The target was 2-dehydro-3-deoxy-phosphogluconate aldolase from Gammaproteobacteria, an enzyme of sugar breakdown. Its binding site was a largely nonpolar patch formed by a helix face, a strand and nearby loops.

Target sequence: MKNWKTSAEAILTTGPVVPVIVVNKLEHAVPMAKALVAGGVRVLEVTLRTACAMDAIRAIAKEVPEAIVGAGTVLNPQQLAEVTEAGAQFAISPGLTEPLLKAATEGTIPLIPGISTVSELMLGMDYGLKAFKFFPAEANGGTQKRCRRLPGRSLRYVSARPAASLRQTIVTIWR

The binder was a 112-residue nanobody (VHH), starting from this sequence: EVQLVESGGGLVQAGGSLRLSCVASGITLEDKFTAWYRQPPGNERDWVATIYDEYTFYADSVKGRFTVSRDNAKNTLYLQMNSLEPEDTATYYCWDISDFIWGQGTLVTVSS

In silico complex, binder last:
Amino acid sequence: MKNWKTSAEAILTTGPVVPVIVVNKLEHAVPMAKALVAGGVRVLEVTLRTACAMDAIRAIAKEVPEAIVGAGTVLNPQQLAEVTEAGAQFAISPGLTEPLLKAATEGTIPLIPGISTVSELMLGMDYGLKAFKFFPAEANGGTQKRCRRLPGRSLRYVSARPAASLRQTIVTIWR
Amino acid sequence: EVQLVESGGGLVQAGGSLRLSCVASGITLEDKFTAWYRQPPGNERDWVATIYDEYTFYADSVKGRFTVSRDNAKNTLYLQMNSLEPEDTATYYCWDISDFIWGQGTLVTVSS
């Protein structure tokens, strides 16, 4: 995406892990971000599931400029626009829809959508996306085996590289 | 209910070693970002070390001397401190960054 200020791959490869952060109180946002950056973890995914999440993203973006703050649980184009305005440098969604994918191609920050099937991967690739967060597919043959090999709630990154099998191109586990 | 309790502090001579423990109750430390911080007398808390899953990170001032580890079966965070210096004198705190929970601290005094 030529409109994206930074590629999804560049963000995802900045460090060994991308923690998912749940900020329950706004005053925790900056101290948590500073502690993670001090520990060498610069890429931070703040989920939108709490009431202060948007303000937390704004505070981290302003007060911890060495952090690469992004938003998790982005569900629609309006939220994508809001987190971009708040200073998020990337967005992660639990799934994908064509409205969200279109909004991402028109926006200025990378979207890293969640996928669990090949069809979802193909849809994201049709919009020019190359990086995806893998979630285990429930309806796919062998899905339970893949679920058991992807432990915890750690961020997992999948590069949609051409010319490789699904197992070789989709599953990259960042811990 | 939910708490982190540090122990293992005390008085030690320069060059000595101590192992600090942080026992968690009411939460599970596995898959959490947890850290050791220290507060020298009259100063702010300084970061010492962080552990997440298999990844460990250290402040430059303690690299090669301190080791952070976790025992998931005991739900305990450890800090092994070797080659202690008087500048390591501080109250040491464990912090569950993920849940924003601090321990109450354990005092380490390194005498010259």
């Amino acid at each position: 995406m030529k409109n994206w200020k930074t590629s999804a791959e560049a963000i995802l490869t900045t460090g060994p892990v991308v923690p998912v952060i749940v900020v329950n109180k706004l005053e925790h946002a900056v101290p948590m971000a500073k502690a993670l950056v001090a520990g060498g973890v610069r890429v931070l995914e703040v989920t939108l599931r709490t009431a202060c999440a948007m303000d937390a993203i704004r505070a981290i973006a302003k007060e911890v400029p060495e952090a690469i703050v992004g938003a998790g649980t982005v569900l629609n184009p309006q939220q994508l626009a809001e987190v971009t305005e708040a200073g998020a440098q990337f967005a992660i969604s639990p799934g994908l829809t064509e409205p969200l994918l279109k909004a991402a191609t028109e926006g200025t920050i990378p979207l890293i959508p969640g996928i669990s099937t090949v069809s979802e991967l193909m849809l994201g690739m049709d919009y020019g996306l190359k990086a995806f967060k893998f979630f285990p597919a429930e309806a796919n043959g062998g899905t339970q085996k893949r679920c058991r090999r992807l432990p915890g709630r750690s961020l997992r990154y999948v590069s949609a590289r051409p010319a490789a099998s699904l197992r070789q191109t989709i599953v990259t586990i960042w811990r | 209910e939910v708490q982190l309790v540090e122990s293992g502090g005390g008085l030690v001579q320069a060059g000595g070693s101590l192992r600090l423990s942080c026992v968690a109750s009411g939460i599970t430390l596995e898959d959490k970002f947890t850290a050791w911080y220290r507060q020298p007398p009259g100063n702010e808390r300084d970061w010492v070390a962080t552990i997440y899953d298999e990844y460990t990170f250290y402040a430059d001032s303690v690299k090669g001397r301190f080791t952070v580890s976790r025992d998931n079966a005991k739900n305990t965070l450890y800090l092994q401190m070797n080659s202690l210096e008087p500048e390591d004198t501080a109250t040491y705190y464990c912090w569950d960054i993920s849940d924003f929970i601090w321990g109450q601290g354990t005092l380490v005094t390194v005498s010259s």

All structures and effects on binding were computed rather than measured, with each outcome reflecting how a predicted interface was rated. Residues were numbered sequentially along each chain, not by an antibody scheme.

At the start, the binder's CDR3 residues Trp95, Ile97 and Phe100 lay along the target helix, and framework Trp47 met target Ala38 and Gly39. Phe33 of CDR1 covered target Pro19 and Leu36, while Tyr52, Tyr55 and Phe57 of CDR2 rested on the target's loops.

The first trial, Ile97Asn, likely lost heavily on binding against the starting design. The CDR3 isoleucine had rested against target Met32 and Ala35, whereas the asparagine variant could not be placed reliably. A polar amide was probably a poor partner for this greasy stretch of helix. The starting sequence remained the working design.

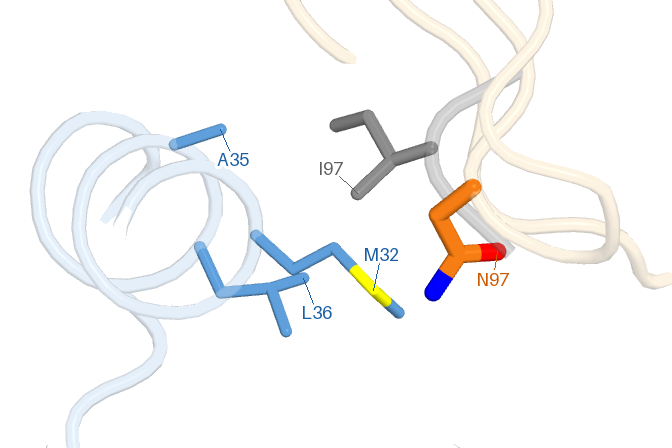
Ile97Asn laid onto the earlier design's pose, with the old side chain in gray, the new one in orange and target Met32, Ala35 and Leu36 in blue. In every panel, a dashed line is a polar contact in that particular model; the discussion ignores those that don't recur across predictions.

The Tyr52Ile variant was predicted to bind about as well as the working design. The CDR2 tyrosine had leaned on target Val17, while isoleucine only grazed Val17, Leu36 and Val41. The binder shifted and its Glu54 formed a salt bridge with target Arg156, perhaps offsetting the lighter packing. The substitution was not kept.

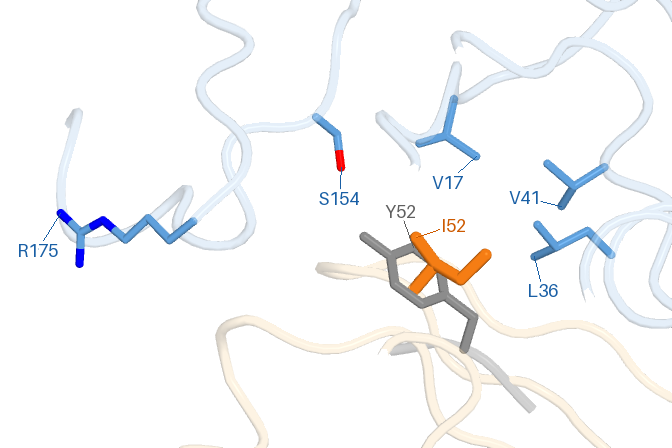
Tyr52Ile with target Val17, Leu36 and Val41.

Grafting Tyr52Phe onto the working design greatly loosened its predicted grip. Only a hydroxyl was removed from the ring that had met target Val17, yet no dependable binding arrangement emerged. The contacts did not explain this, since the tolerated isoleucine also lacked a hydroxyl. Tyrosine stayed.

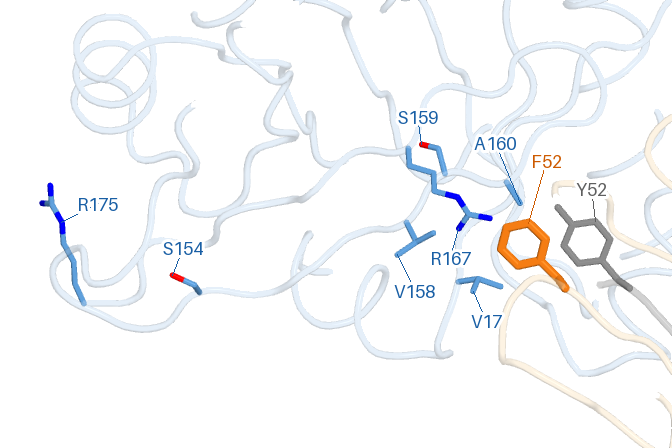
Tyr52Phe with target residues including Val17, Ser154 and Val158.

Trp95Phe, when placed in the working design, gave a large favorable shift in predicted binding. The CDR3 tryptophan had touched target Pro31 and Ala35, and phenylalanine kept only Ala35. The binder moved, and its Ile97 lost contact with target Met32. The smaller ring may have let the binder settle better against the helix, although the contacts alone did not account for the gain. This variant became the working design.

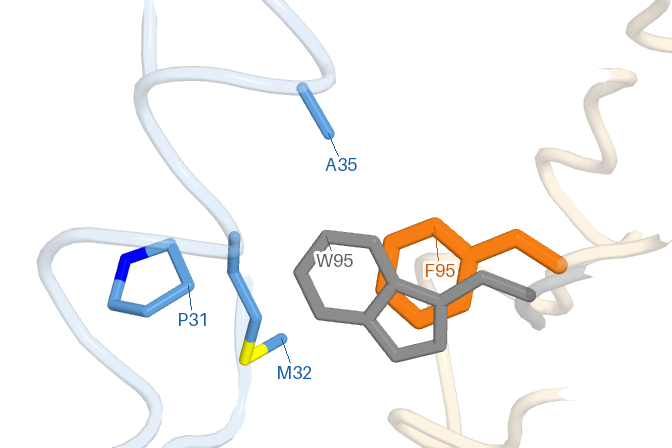
Trp95Phe with target Pro31, Met32 and Ala35.

With Phe100Leu in place, the binder was expected to bind far worse. The CDR3 ring had spanned target His28, Pro31 and Met32, but leucine reached only Pro31. In the shifted pose, binder Phe33 picked up target Val41, and binder Phe57 exchanged target Gly39 for Val17. These contacts apparently could not replace a broad aromatic face on the helix, and Phe100 was retained.

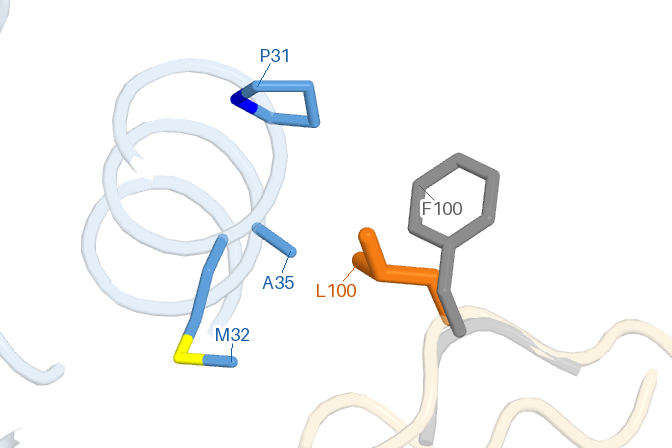
Phe100Leu with target Pro31, Met32 and Ala35, the old binder laid onto the new pose.

For Phe33Glu, the computed verdict was a large loss. The CDR1 phenylalanine had nestled among target Val17, Pro19 and Leu36, and the glutamate variant found no convincing position. Burying a carboxylate among these nonpolar side chains would probably have stripped away its water without supplying a partner. The substitution was dropped.

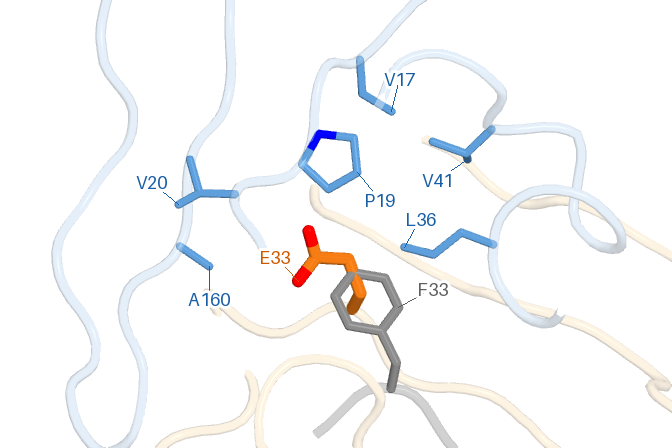
Phe33Glu with target residues including Val17, Pro19 and Leu36.

Against the working design, Tyr52Asp likely lost on binding by a wide margin. The pose changed, and the short, charged aspartate only brushed target Val17, where tyrosine had made firm contact. Poor coverage of the valine may have contributed, but neither size nor polarity alone explained all the results at this position. Tyr52 again stayed in the binder.

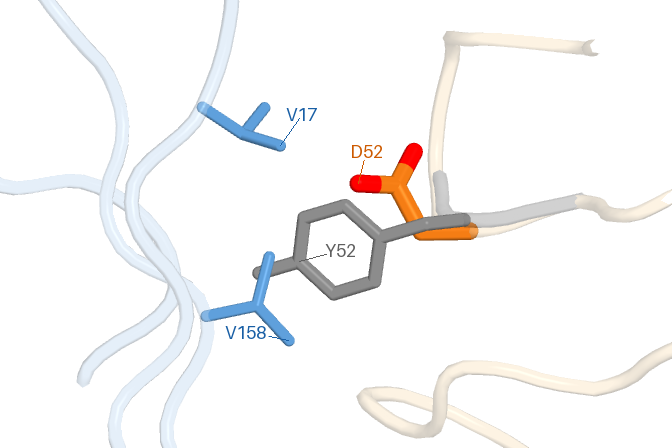
Tyr52Asp with target Val17 and Val158, the old binder laid onto the new pose.

The Tyr55Phe variant was predicted to bind the target better. Both CDR2 rings lay against target Pro16 and Val17, and binder Glu54 gained a salt bridge to target Arg156. Shedding the hydroxyl may have suited this nonpolar loop surface, and the new charge pair may also have helped. The substitution joined Trp95Phe in the working design.

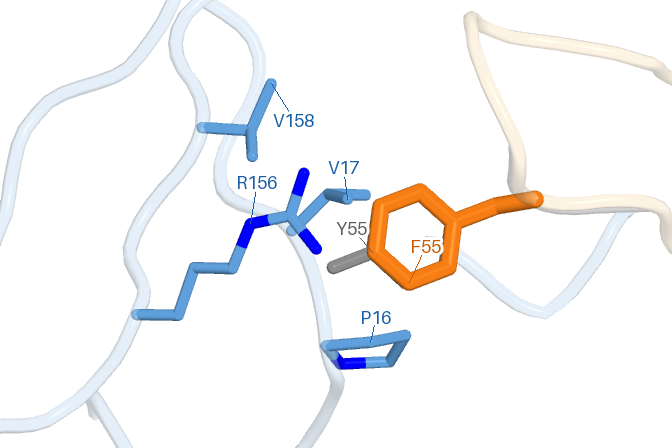
Tyr55Phe with target Pro16, Val17, Arg156 and Val158, the old binder laid onto the new pose.

Introducing Ile97Val sharply weakened the working design's modelled grip. Isoleucine by then sat against target Ala35 and Leu36, and valine touched the same residues, so no lost partner explained the drop. Together with the asparagine result, this suggested that the position needed both nonpolar character and the full bulk of isoleucine, which was kept.

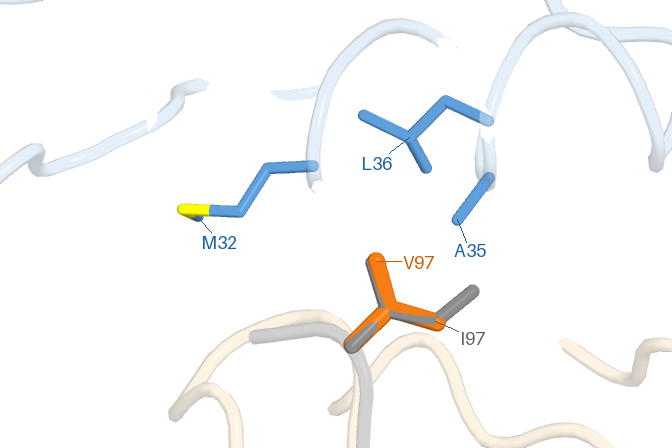
Ile97Val with target Met32, Ala35 and Leu36.

Asp31Asn, when placed in the working design, left predicted binding about where it was. The CDR1 aspartate had made only glancing contact with target Arg161, and the neutral asparagine had no lasting partner. The negative charge seemed to contribute little, and the change was not carried forward.

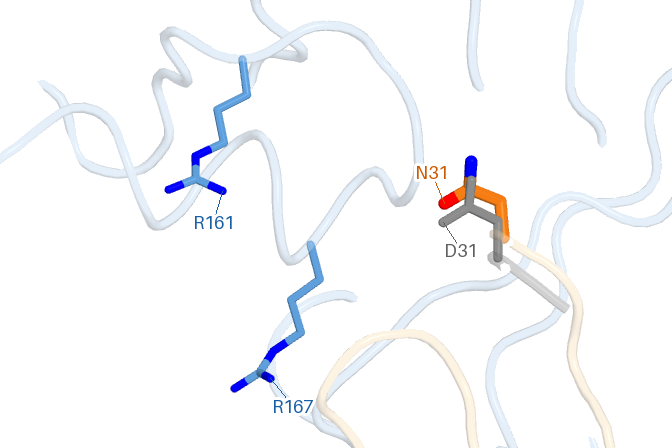
Asp31Asn with target Arg161 and Arg167.

With Phe33Tyr in place, the binder was expected to bind worse. Tyrosine preserved the ring's contacts with target Val17, Pro19 and Leu36 but lost Val41. The pose also moved, and the bridge from binder Glu54 to target Arg156 disappeared. As with glutamate, though less severely, added polarity appeared to suit this hydrophobic spot poorly. Phenylalanine remained.

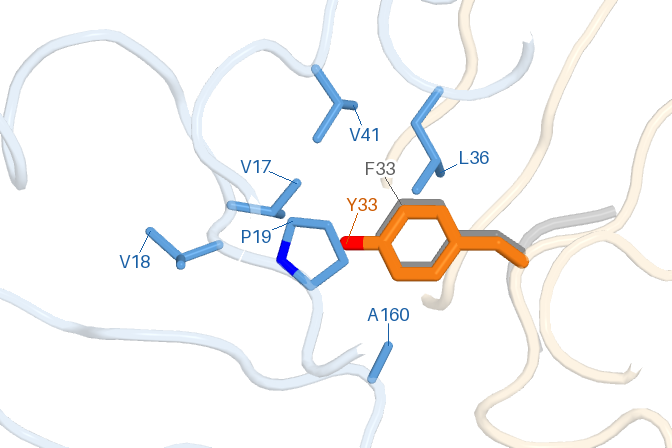
Phe33Tyr with target residues including Val17, Pro19, Leu36 and Val41.

The computed verdict on Asp31Ser was neutral. Serine gave up the aspartate's faint touch on target Arg161 and formed no stable contact of its own. This agreed with the asparagine trial in suggesting a peripheral position, and the working design was unchanged.

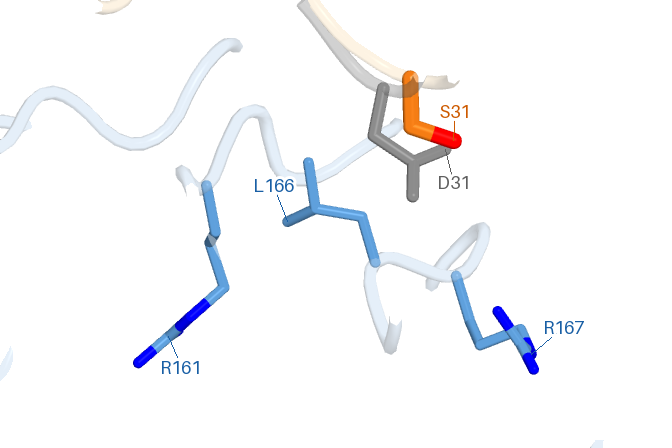
Asp31Ser with target Arg161, Leu166 and Arg167.

Against the working design, Phe57Ser likely won on binding. The CDR2 ring had covered target Pro16, Gly39 and Val41, whereas serine stayed against Gly39 and hydrogen-bonded to its backbone. As the binder resettled, its Phe55 reached target Val41 and its Phe95 regained a lapsed contact with target Ala35, while its Glu54 lost the bridge to target Arg156. A small hydroxyl side chain plausibly suited the accessible backbone of a glycine, though the repacking may have shared the credit. The substitution was carried forward.

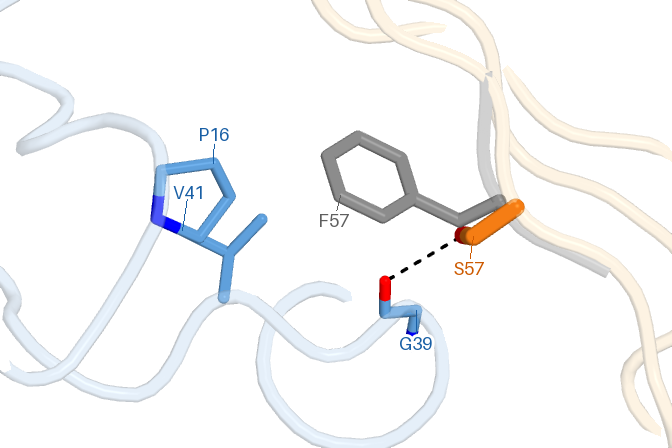
Phe57Ser with target Pro16, Gly39 and Val41.

Grafting Glu54Gln onto the working design left its predicted grip essentially unchanged. The CDR2 glutamate no longer had a consistent target partner, and glutamine found none despite a change in pose. With no salt bridge left to break, removing the charge apparently cost little. Glutamate was retained.

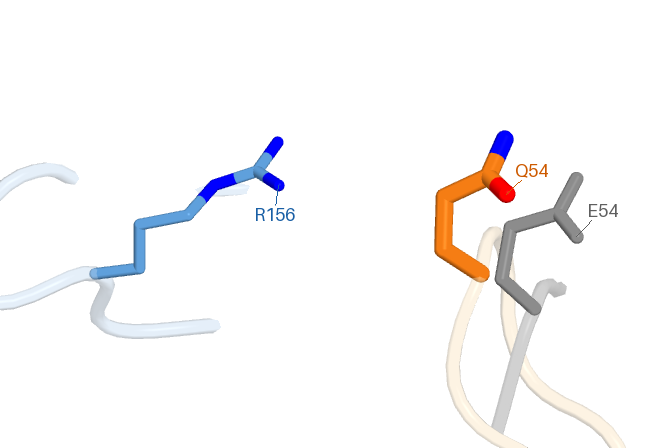
Glu54Gln with target Arg156.

Glu54Asp, when placed in the working design, left predicted binding much as it was. The pose shifted, but the shorter acid, like glutamate, made no persistent contact with the target. Side-chain length seemed to matter as little as charge here, and the substitution was not adopted.

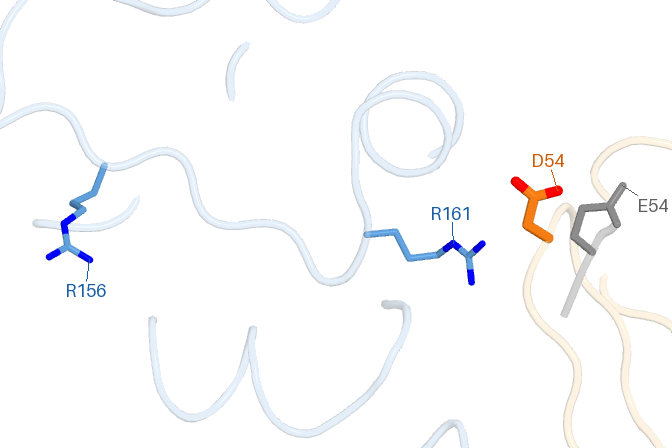
Glu54Asp with target Arg156 and Arg161.

The best design overall was Tyr55Phe+Phe57Ser+Trp95Phe, predicted to bind far better than the start through a confidently modelled interface.

Final sequence: EVQLVESGGGLVQAGGSLRLSCVASGITLEDKFTAWYRQPPGNERDWVATIYDEFTSYADSVKGRFTVSRDNAKNTLYLQMNSLEPEDTATYYCFDISDFIWGQGTLVTVSS

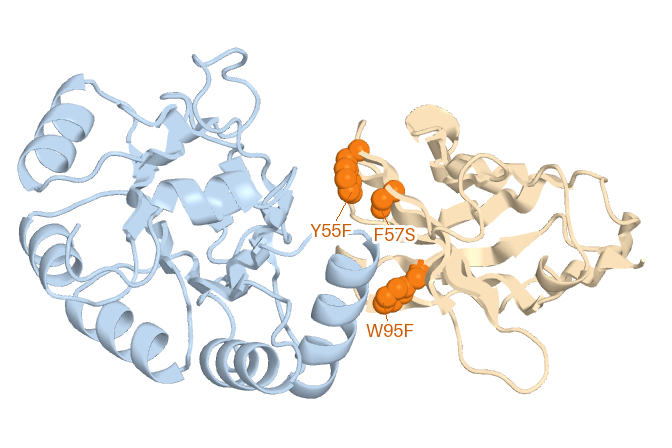
The whole final complex, with the target in pale blue, the binder in pale orange and the side chains that differ from the start as orange spheres.

Overall, the predictions favored closely fitted nonpolar side chains. Along the helix, these were binder Phe95 rather than tryptophan on target Ala35, binder Ile97 on target Ala35 and Leu36, and binder Phe100 across target His28, Pro31 and Met32. Rings without hydroxyls were preferred at binder Phe33, against target Val17, Pro19 and Leu36, and at binder Phe55, against target Pro16 and Val41.

Polar groups fitted where they had a specific partner, as binder Ser57 did in the backbone of target Gly39. In the final model, binder Asp53 also formed a salt bridge with target Arg156, and binder Trp47 covered target Ala38 and Gly39, but neither position was varied. Binder positions 31 and 54 tolerated the polar replacements tried, while position 52 accepted tyrosine or isoleucine but not phenylalanine or aspartate. The predictions argued against adding polarity at binder positions 33 and 97, and against trimming the side chains at 97 and 100.